# Design review: a minibinder against a DUF3892 domain-containing protein

The target, a DUF3892 domain-containing protein from Bacillales: MMNNERERFIAAQRNGDGDLTKFQTSSGRVLDYQQALQEVQSGSIAGVNVFKGKDDEMYIRGDADGDPTNNLDQLPQF

The starting design, a 94-residue minibinder: SNYSEPIYIYVYMDEPKGLEVILAVEDGKKLFIMIRGKNNIDSYNIKDEKSAVETAERVLKNIGVSEKEIKLILKEVAKKFKELMKELKKALSQ

A model of the two together, with the target as the first chain:
Amino acid sequence: MMNNERERFIAAQRNGDGDLTKFQTSSGRVLDYQQALQEVQSGSIAGVNVFKGKDDEMYIRGDADGDPTNNLDQLPQF
Amino acid sequence: SNYSEPIYIYVYMDEPKGLEVILAVEDGKKLFIMIRGKNNIDSYNIKDEKSAVETAERVLKNIGVSEKEIKLILKEVAKKFKELMKELKKALSQ
């Protein structure tokens, strides 16, 4: 069996303050941050997981597995 | 059980700037540092105090944190790494 079957985030949009606002998936879907968060919570997106901050807000974070392709700050803009 | 509660130690927080630095252990042995700028948070594997400090310095520079603030944060990373290891040892002994 070749490669994982889940899609990945391949690009991101940021607003003028640097906040992530949208993600593009490998299947070509464009998700806003809340839609992306729901997809990550459901396990649909590889290489990322959800972190609940001290403020009780939920954040998408790259997995701590040493794979730089999981880092959100490395996603190209679209 | 084989499950271990994650340990998070908040090293530095500057909420007006959206900056957080967190040391973590998950699954009882996965050591990493999380650094948030705004809503962008990433995790970086570490294995010791030196790698935690070096990783923090690299990432903080990349996101544009001032050298003055970085120096303060790195001192806290070193100090809090020792605290993380004490907490991990305590958790594993119970």

The site centred on target strands carrying F51, Y59, R61 and G62. They were flanked by the target's D17–L20 loop, its loop around A64 and a helical segment containing L72 and D73. The binder faced this surface with four strands and the loop joining the third to the fourth.

All structures and outcomes here were computed, and none was confirmed by experiment. Each round made one or more replacements in the incumbent, the best design so far, and ranked the variant against it.

## The binder's third and fourth strands and their connecting loop

Round 1 combined F32->M on the third strand with I41->T on the fourth, and the variant was predicted to bind far worse. Binder F32 had rested against target A64, and binder I41 against target F51 and R61. The variant had no reliable placement on the target. Losing an aromatic ring and making a hydrophobic position more polar could both have weakened the packing, but their effects could not be separated.

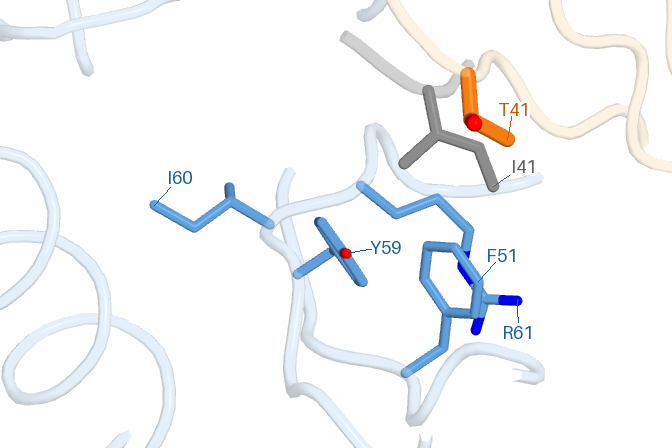
I41->T beside target F51, Y59, I60 and R61, with the old side chain gray, the new one orange and target residues blue. In every panel, a dashed line is a polar contact in that particular model; the discussion ignores those that don't recur across predictions.

Round 2 paired M13->E on the first strand with N39->G in the loop. The modelled interaction got weaker. Binder M13 had only grazed target K54, whereas binder N39 had packed against target D19, L20, Y33 and Y59 and hydrogen-bonded with D19 and L20. Glycine removes that side chain and loosens a loop, a plausible cost, although the variant's pose was uncertain and neither replacement was tested alone.

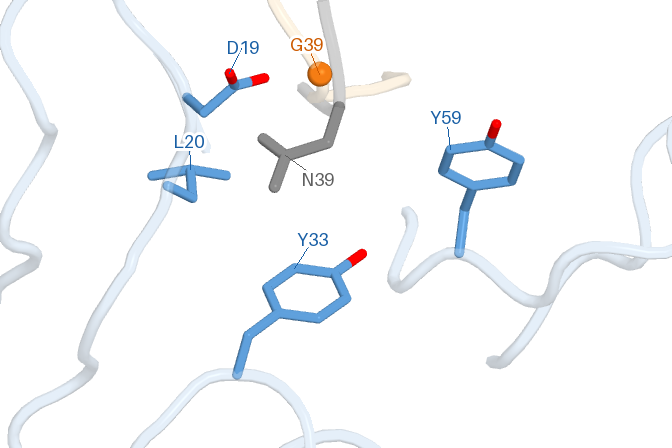
N39->G, overlaid on the earlier design's pose, with target D19, L20, Y33 and Y59.

With R36->K on the third strand, the round 3 design was predicted to bind far better. Lysine lay against target Y59 as arginine had, and the contact changes came next door. Binder I41 gained packing with target Y59 and a backbone-to-backbone hydrogen bond with target G62, while binder N40 reached target L72. The slimmer lysine, with the same charge, may have let the fourth strand settle closer. This variant became the incumbent.

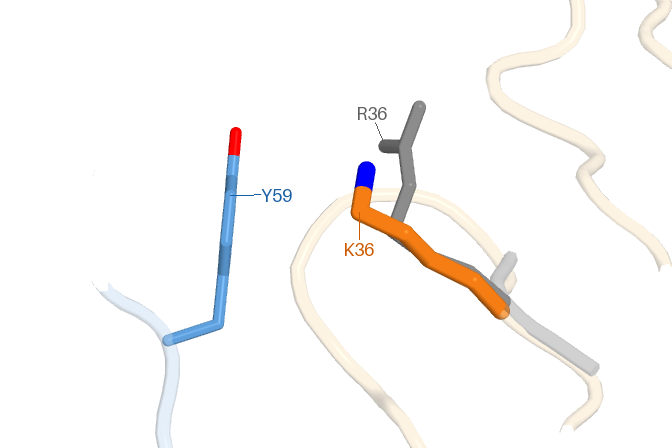
R36->K next to target Y59.

Round 4 tried F32->I alone, and the modelled interaction got much weaker. The incumbent's F32 ring had covered target R61 and A64, and no dependable pose emerged without it. Isoleucine is also hydrophobic, so the position probably needed the reach or flat face of phenylalanine, which suits packing along an arginine.

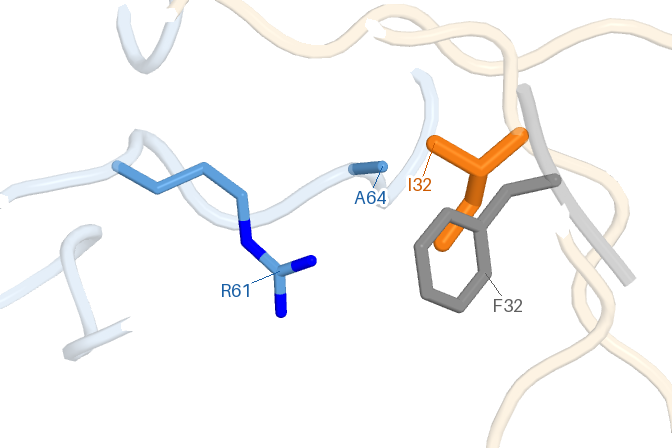
F32->I with target R61 and A64.

In round 5, D42->I on the fourth strand gave a design predicted to bind far worse. Binder D42 had contacted target N71 and L72 and hydrogen-bonded to the backbone of target L72 and D73. Isoleucine's side chain cannot accept such bonds. The variant could not be placed with confidence, but the result suggested that those bonds outweighed any repulsion between binder D42 and target D73.

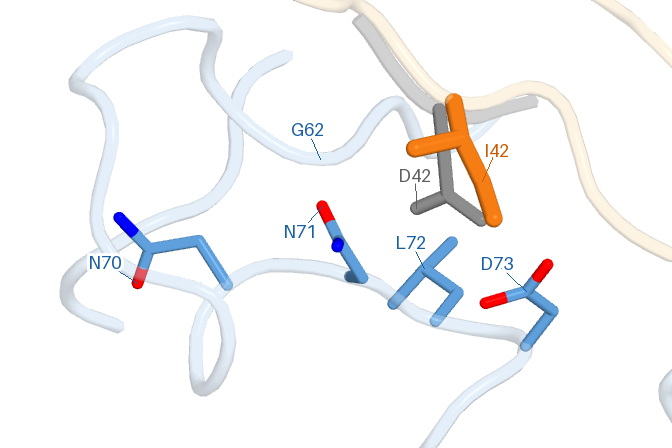
D42->I, superimposed on the earlier pose, among target G62, N70, N71, L72 and D73.

Round 6 introduced I41->Y, which left the modelled interaction about as strong as before. Tyrosine kept the packing with target F51, Y59 and R61 and the backbone bond to target G62, and added a backbone bond to target I60. Other hydrogen bonds were traded: binder K38 gained one to target D17, for example, while binder Y10 lost one to target K54. The position apparently had room for a ring without profiting from it, and I41 stayed.

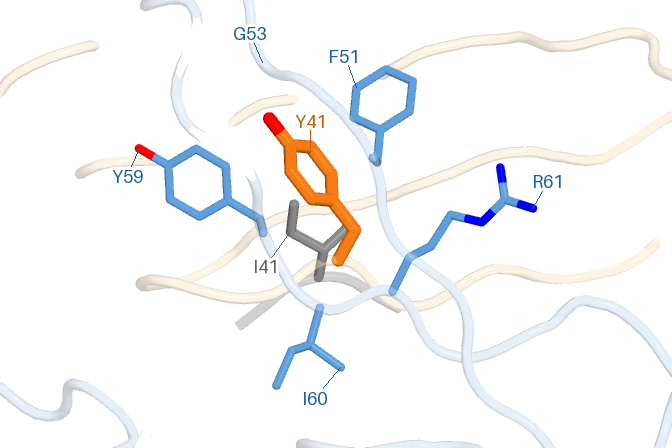
I41->Y against target F51, G53, Y59, I60 and R61.

## Around target L20 and D73

Round 7 brought G37->D and N40->A, on either side of the binder's loop, and the variant was predicted to bind better. Binder G37 had made no lasting contact, while aspartate touched target D73 despite their like charges. Binder N40 had contacted target L20, L72 and D73, with a hydrogen bond to the D73 backbone, and alanine kept only the L20 packing. These contacts did not readily explain the gain. Both replacements entered the incumbent, alongside K36.

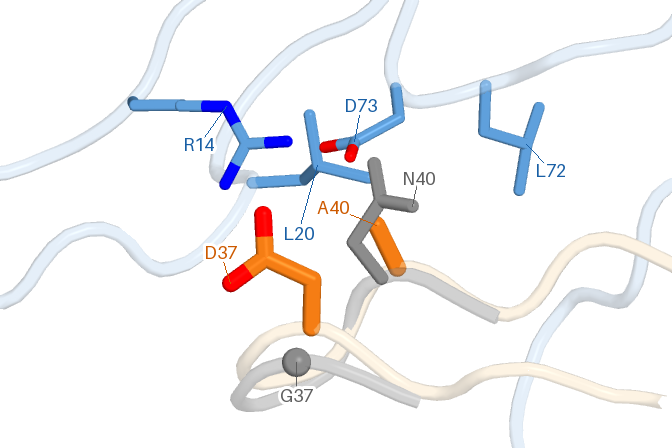
N40->A and G37->D near target R14, L20, L72 and D73.

The modelled interaction got far weaker in round 8's neighbourhood test of N39->L with I41->R.

Leucine could not reproduce the side-chain hydrogen bond from binder N39 to the target L20 backbone. Arginine put a positive charge where binder I41 had packed against target F51, Y59 and the likewise positive R61. Either change might explain why the variant lacked a credible pose.

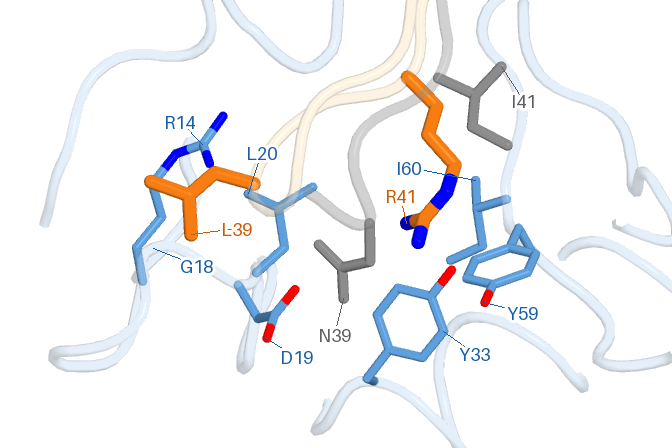
I41->R and N39->L, overlaid on the earlier pose, with target R14, G18, D19, L20, Y33, Y59 and I60.

Round 9 reversed a charge with D37->K, and the design was predicted to bind about equally well. Where aspartate had pressed against target D73, lysine only brushed it, and binder D42 also ceased to sit close to that charge. Relieving these like-charge pairings brought no benefit, which suggested that charge at position 37 mattered little. The incumbent kept D37.

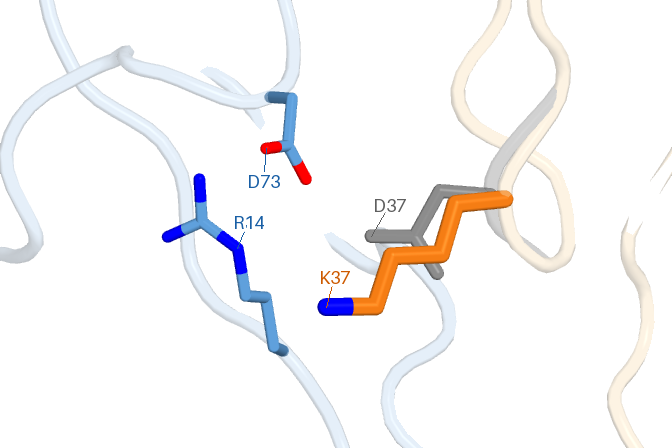
D37->K beside target R14 and D73.

Round 10 joined D37->N to Y44->T, with essentially no change in the modelled interaction. Asparagine stayed against target D73 and hydrogen-bonded to it. On the fourth strand, binder Y44 had skimmed target A64 and N71, and threonine skimmed only A64. Elsewhere, binder I22 lost contact with target F51. Both edited positions seemed tolerant, though opposing effects might have cancelled, and neither replacement was kept.

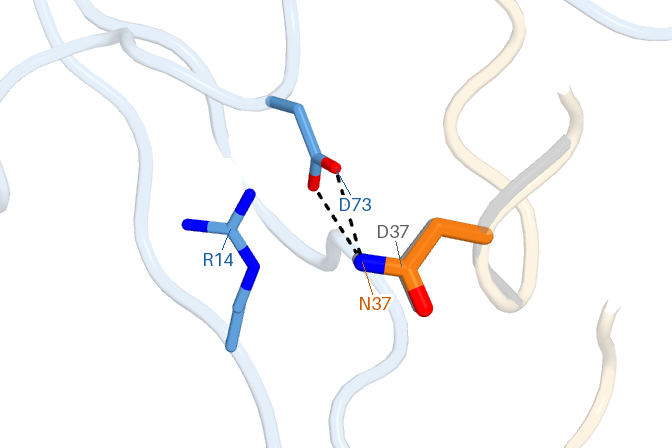
D37->N with target R14 and D73.

After A40->K in round 11, the design was predicted to bind worse. Lysine preserved alanine's contact with target L20 but brought a positive charge near target R14, and binder N45 lost its hydrogen bond to the target A64 backbone. Repulsion from R14, perhaps shifting the fourth strand, was a reasonable explanation.

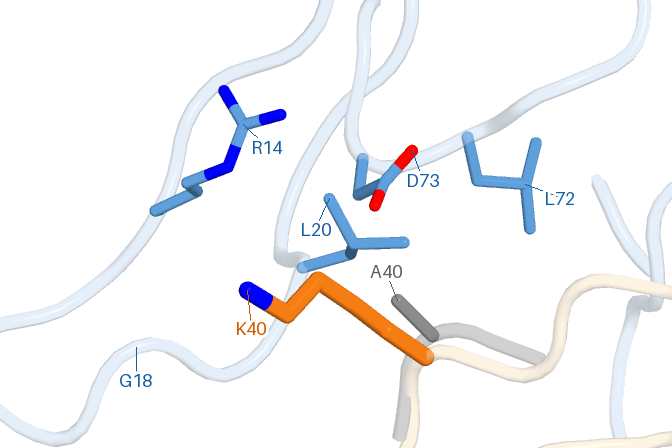
A40->K among target R14, G18, L20, L72 and D73.

## The target's central strands and flanking loops

Round 12 made two third-strand replacements, F32->W and K36->N, and the modelled interaction got much weaker. Binder F32 had lain over target R61 and A64, and binder K36 along target Y59. The variant's own contacts were too uncertain to read. Tryptophan may have been too bulky, or asparagine too short to replace lysine's long hydrocarbon stem against the tyrosine ring.

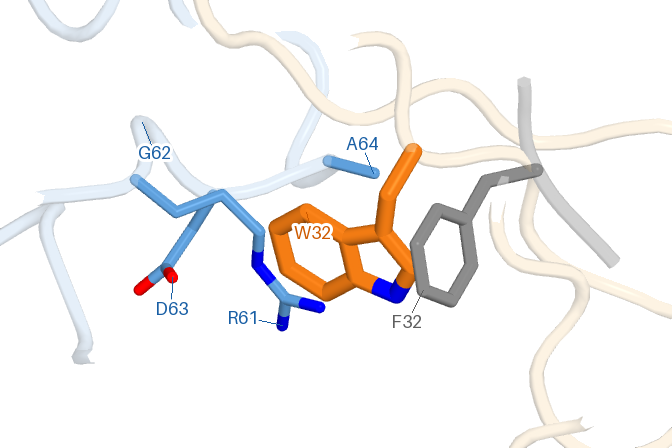
F32->W, superimposed on the earlier pose, beside target R61, G62, D63 and A64.

Round 13 coupled M34->V on the third strand with A40->N, and this variant was predicted to bind far worse. Binder M34 had spanned target F51 and R61, but the shorter valine reached only F51, and the salt bridge from binder E26 to target R61 disappeared. Binder K38 also left target G18. Asparagine kept the target L20 contact and added hydrogen bonds to target R14 and G18, while binder K36 met target F51 and binder S43 bonded to target R61. Disturbed packing around R61 may have outweighed these gains, although neither replacement was isolated.

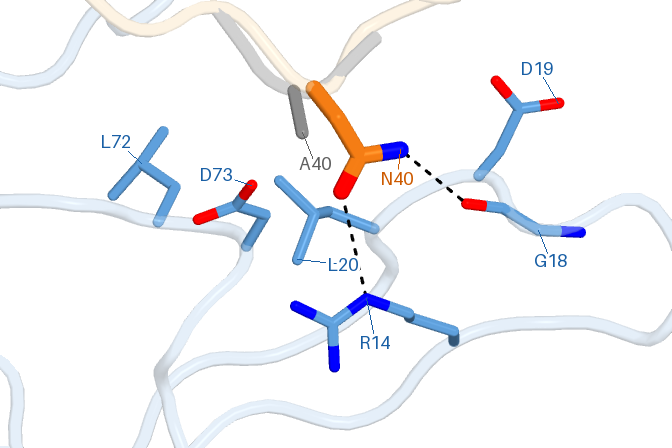
A40->N with target R14, G18, D19, L20, L72 and D73.

In round 14, K38->R in the binder's loop made no appreciable difference to predicted binding. Arginine retained lysine's packing with target G18 and D19 and hydrogen-bonded to the target D17 backbone, while binder N39 lost its backbone bond to target D19. The exchange looked even, and K38 remained.

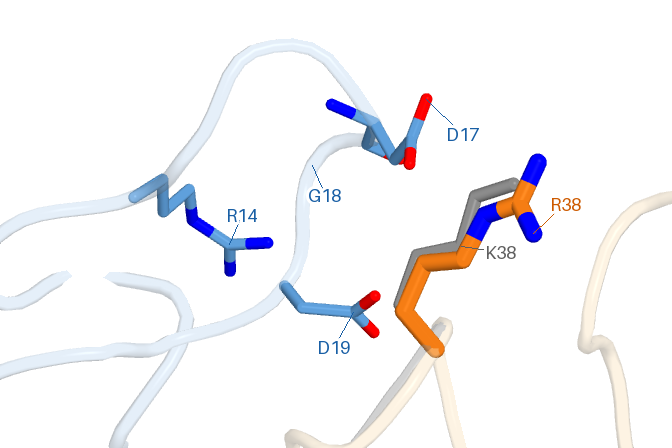
K38->R near target R14, D17, G18 and D19.

Round 15 placed N45->P in the fourth strand, and the modelled interaction held roughly steady. Binder N45 had packed against target A64 and bonded to its backbone, whereas proline touched target G66. Binder S43 also lost its backbone-to-backbone bond with target G62. This end of the strand appeared able to rearrange at little cost, but the incumbent was unchanged.

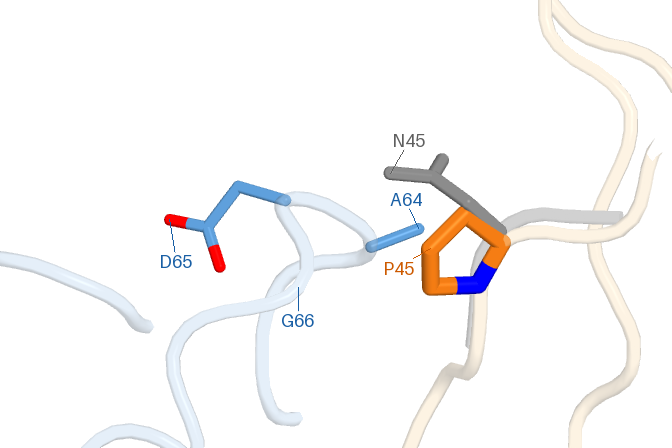
N45->P alongside target A64, D65 and G66.

Round 16 combined Y8->I on the first strand with E26->Y on the second. The design was predicted to bind much worse. Binder Y8 had packed against target F51, and binder E26 had formed the salt bridge with target R61. The pair thus removed both an aromatic partner and a complementary charge. With no trustworthy pose for the variant, the share of each remained unknown.

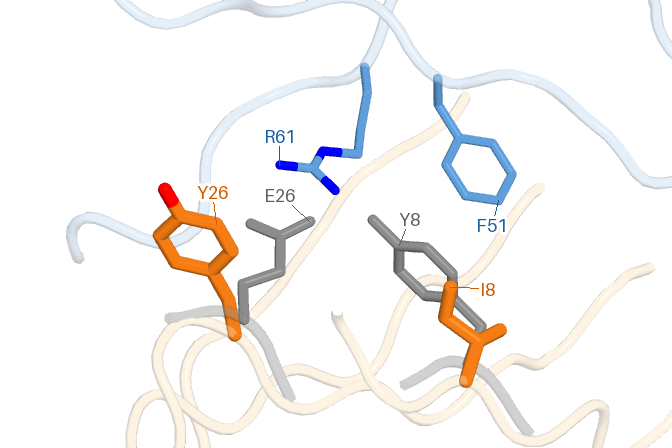
E26->Y and Y8->I, overlaid on the earlier pose, with target F51 and R61.

Round 17 tested I41->D alone, and the modelled interaction got far weaker. Isoleucine had nestled among target F51, Y59 and R61, and the aspartate variant found no well-defined position. Although R61 offered an opposite charge, burying a short carboxylate beside aromatic rings was probably costly. Together with the tolerated tyrosine, this pointed to a need for substantial nonpolar surface at binder position 41.

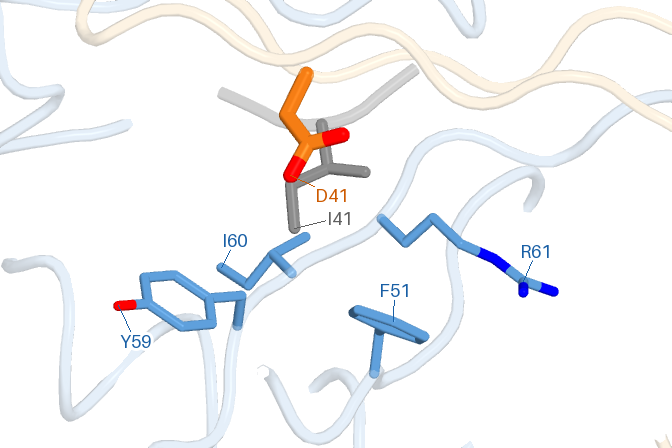
I41->D, superimposed on the earlier pose, against target F51, Y59, I60 and R61.

## The interface as a whole

The best design overall was the round 7 variant, carrying R36->K, G37->D and N40->A. It was predicted to bind far better than the start, with a confidently modelled interface.

Its sequence: SNYSEPIYIYVYMDEPKGLEVILAVEDGKKLFIMIKDKNAIDSYNIKDEKSAVETAERVLKNIGVSEKEIKLILKEVAKKFKELMKELKKALSQ

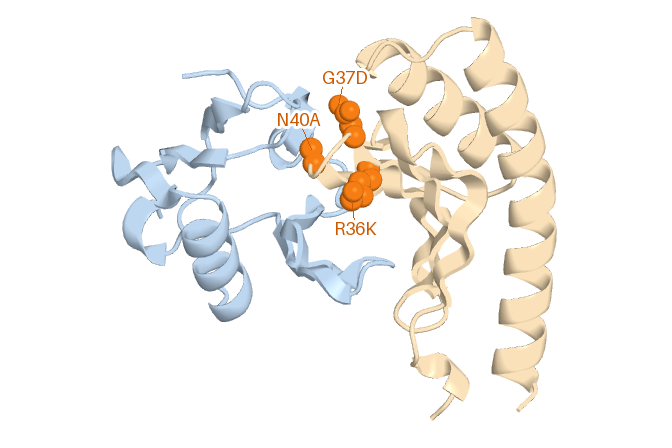
The final complex, with the target pale blue, the binder pale orange and side chains that differ from the start as orange spheres.

The predictions favored a binder that covered target F51, Y59 and R61 with well-fitted nonpolar surface. Single replacements gave the clearest evidence: isoleucine or tyrosine at binder position 41, phenylalanine over isoleucine at 32, and lysine over arginine at 36. They also favored binder D42, whose side chain accepted hydrogen bonds from the backbone of target L72 and D73.

Support for the binder's aromatic Y8, acidic E26, long hydrophobic M34 and hydrogen-bonding N39 came only from paired replacements, so keeping them was the cautious reading. Alanine suited binder position 40, beside target L20, while binder positions 37, 38, 44 and 45 tolerated the alternatives tried in the best design.

The predictions disfavored aspartate at binder position 41, isoleucine at 42 and lysine at 40, near target R14. Extra hydrogen bonds at the rim brought no evident net gain, and the best-ranked designs all kept the packing and salt bridge around target R61.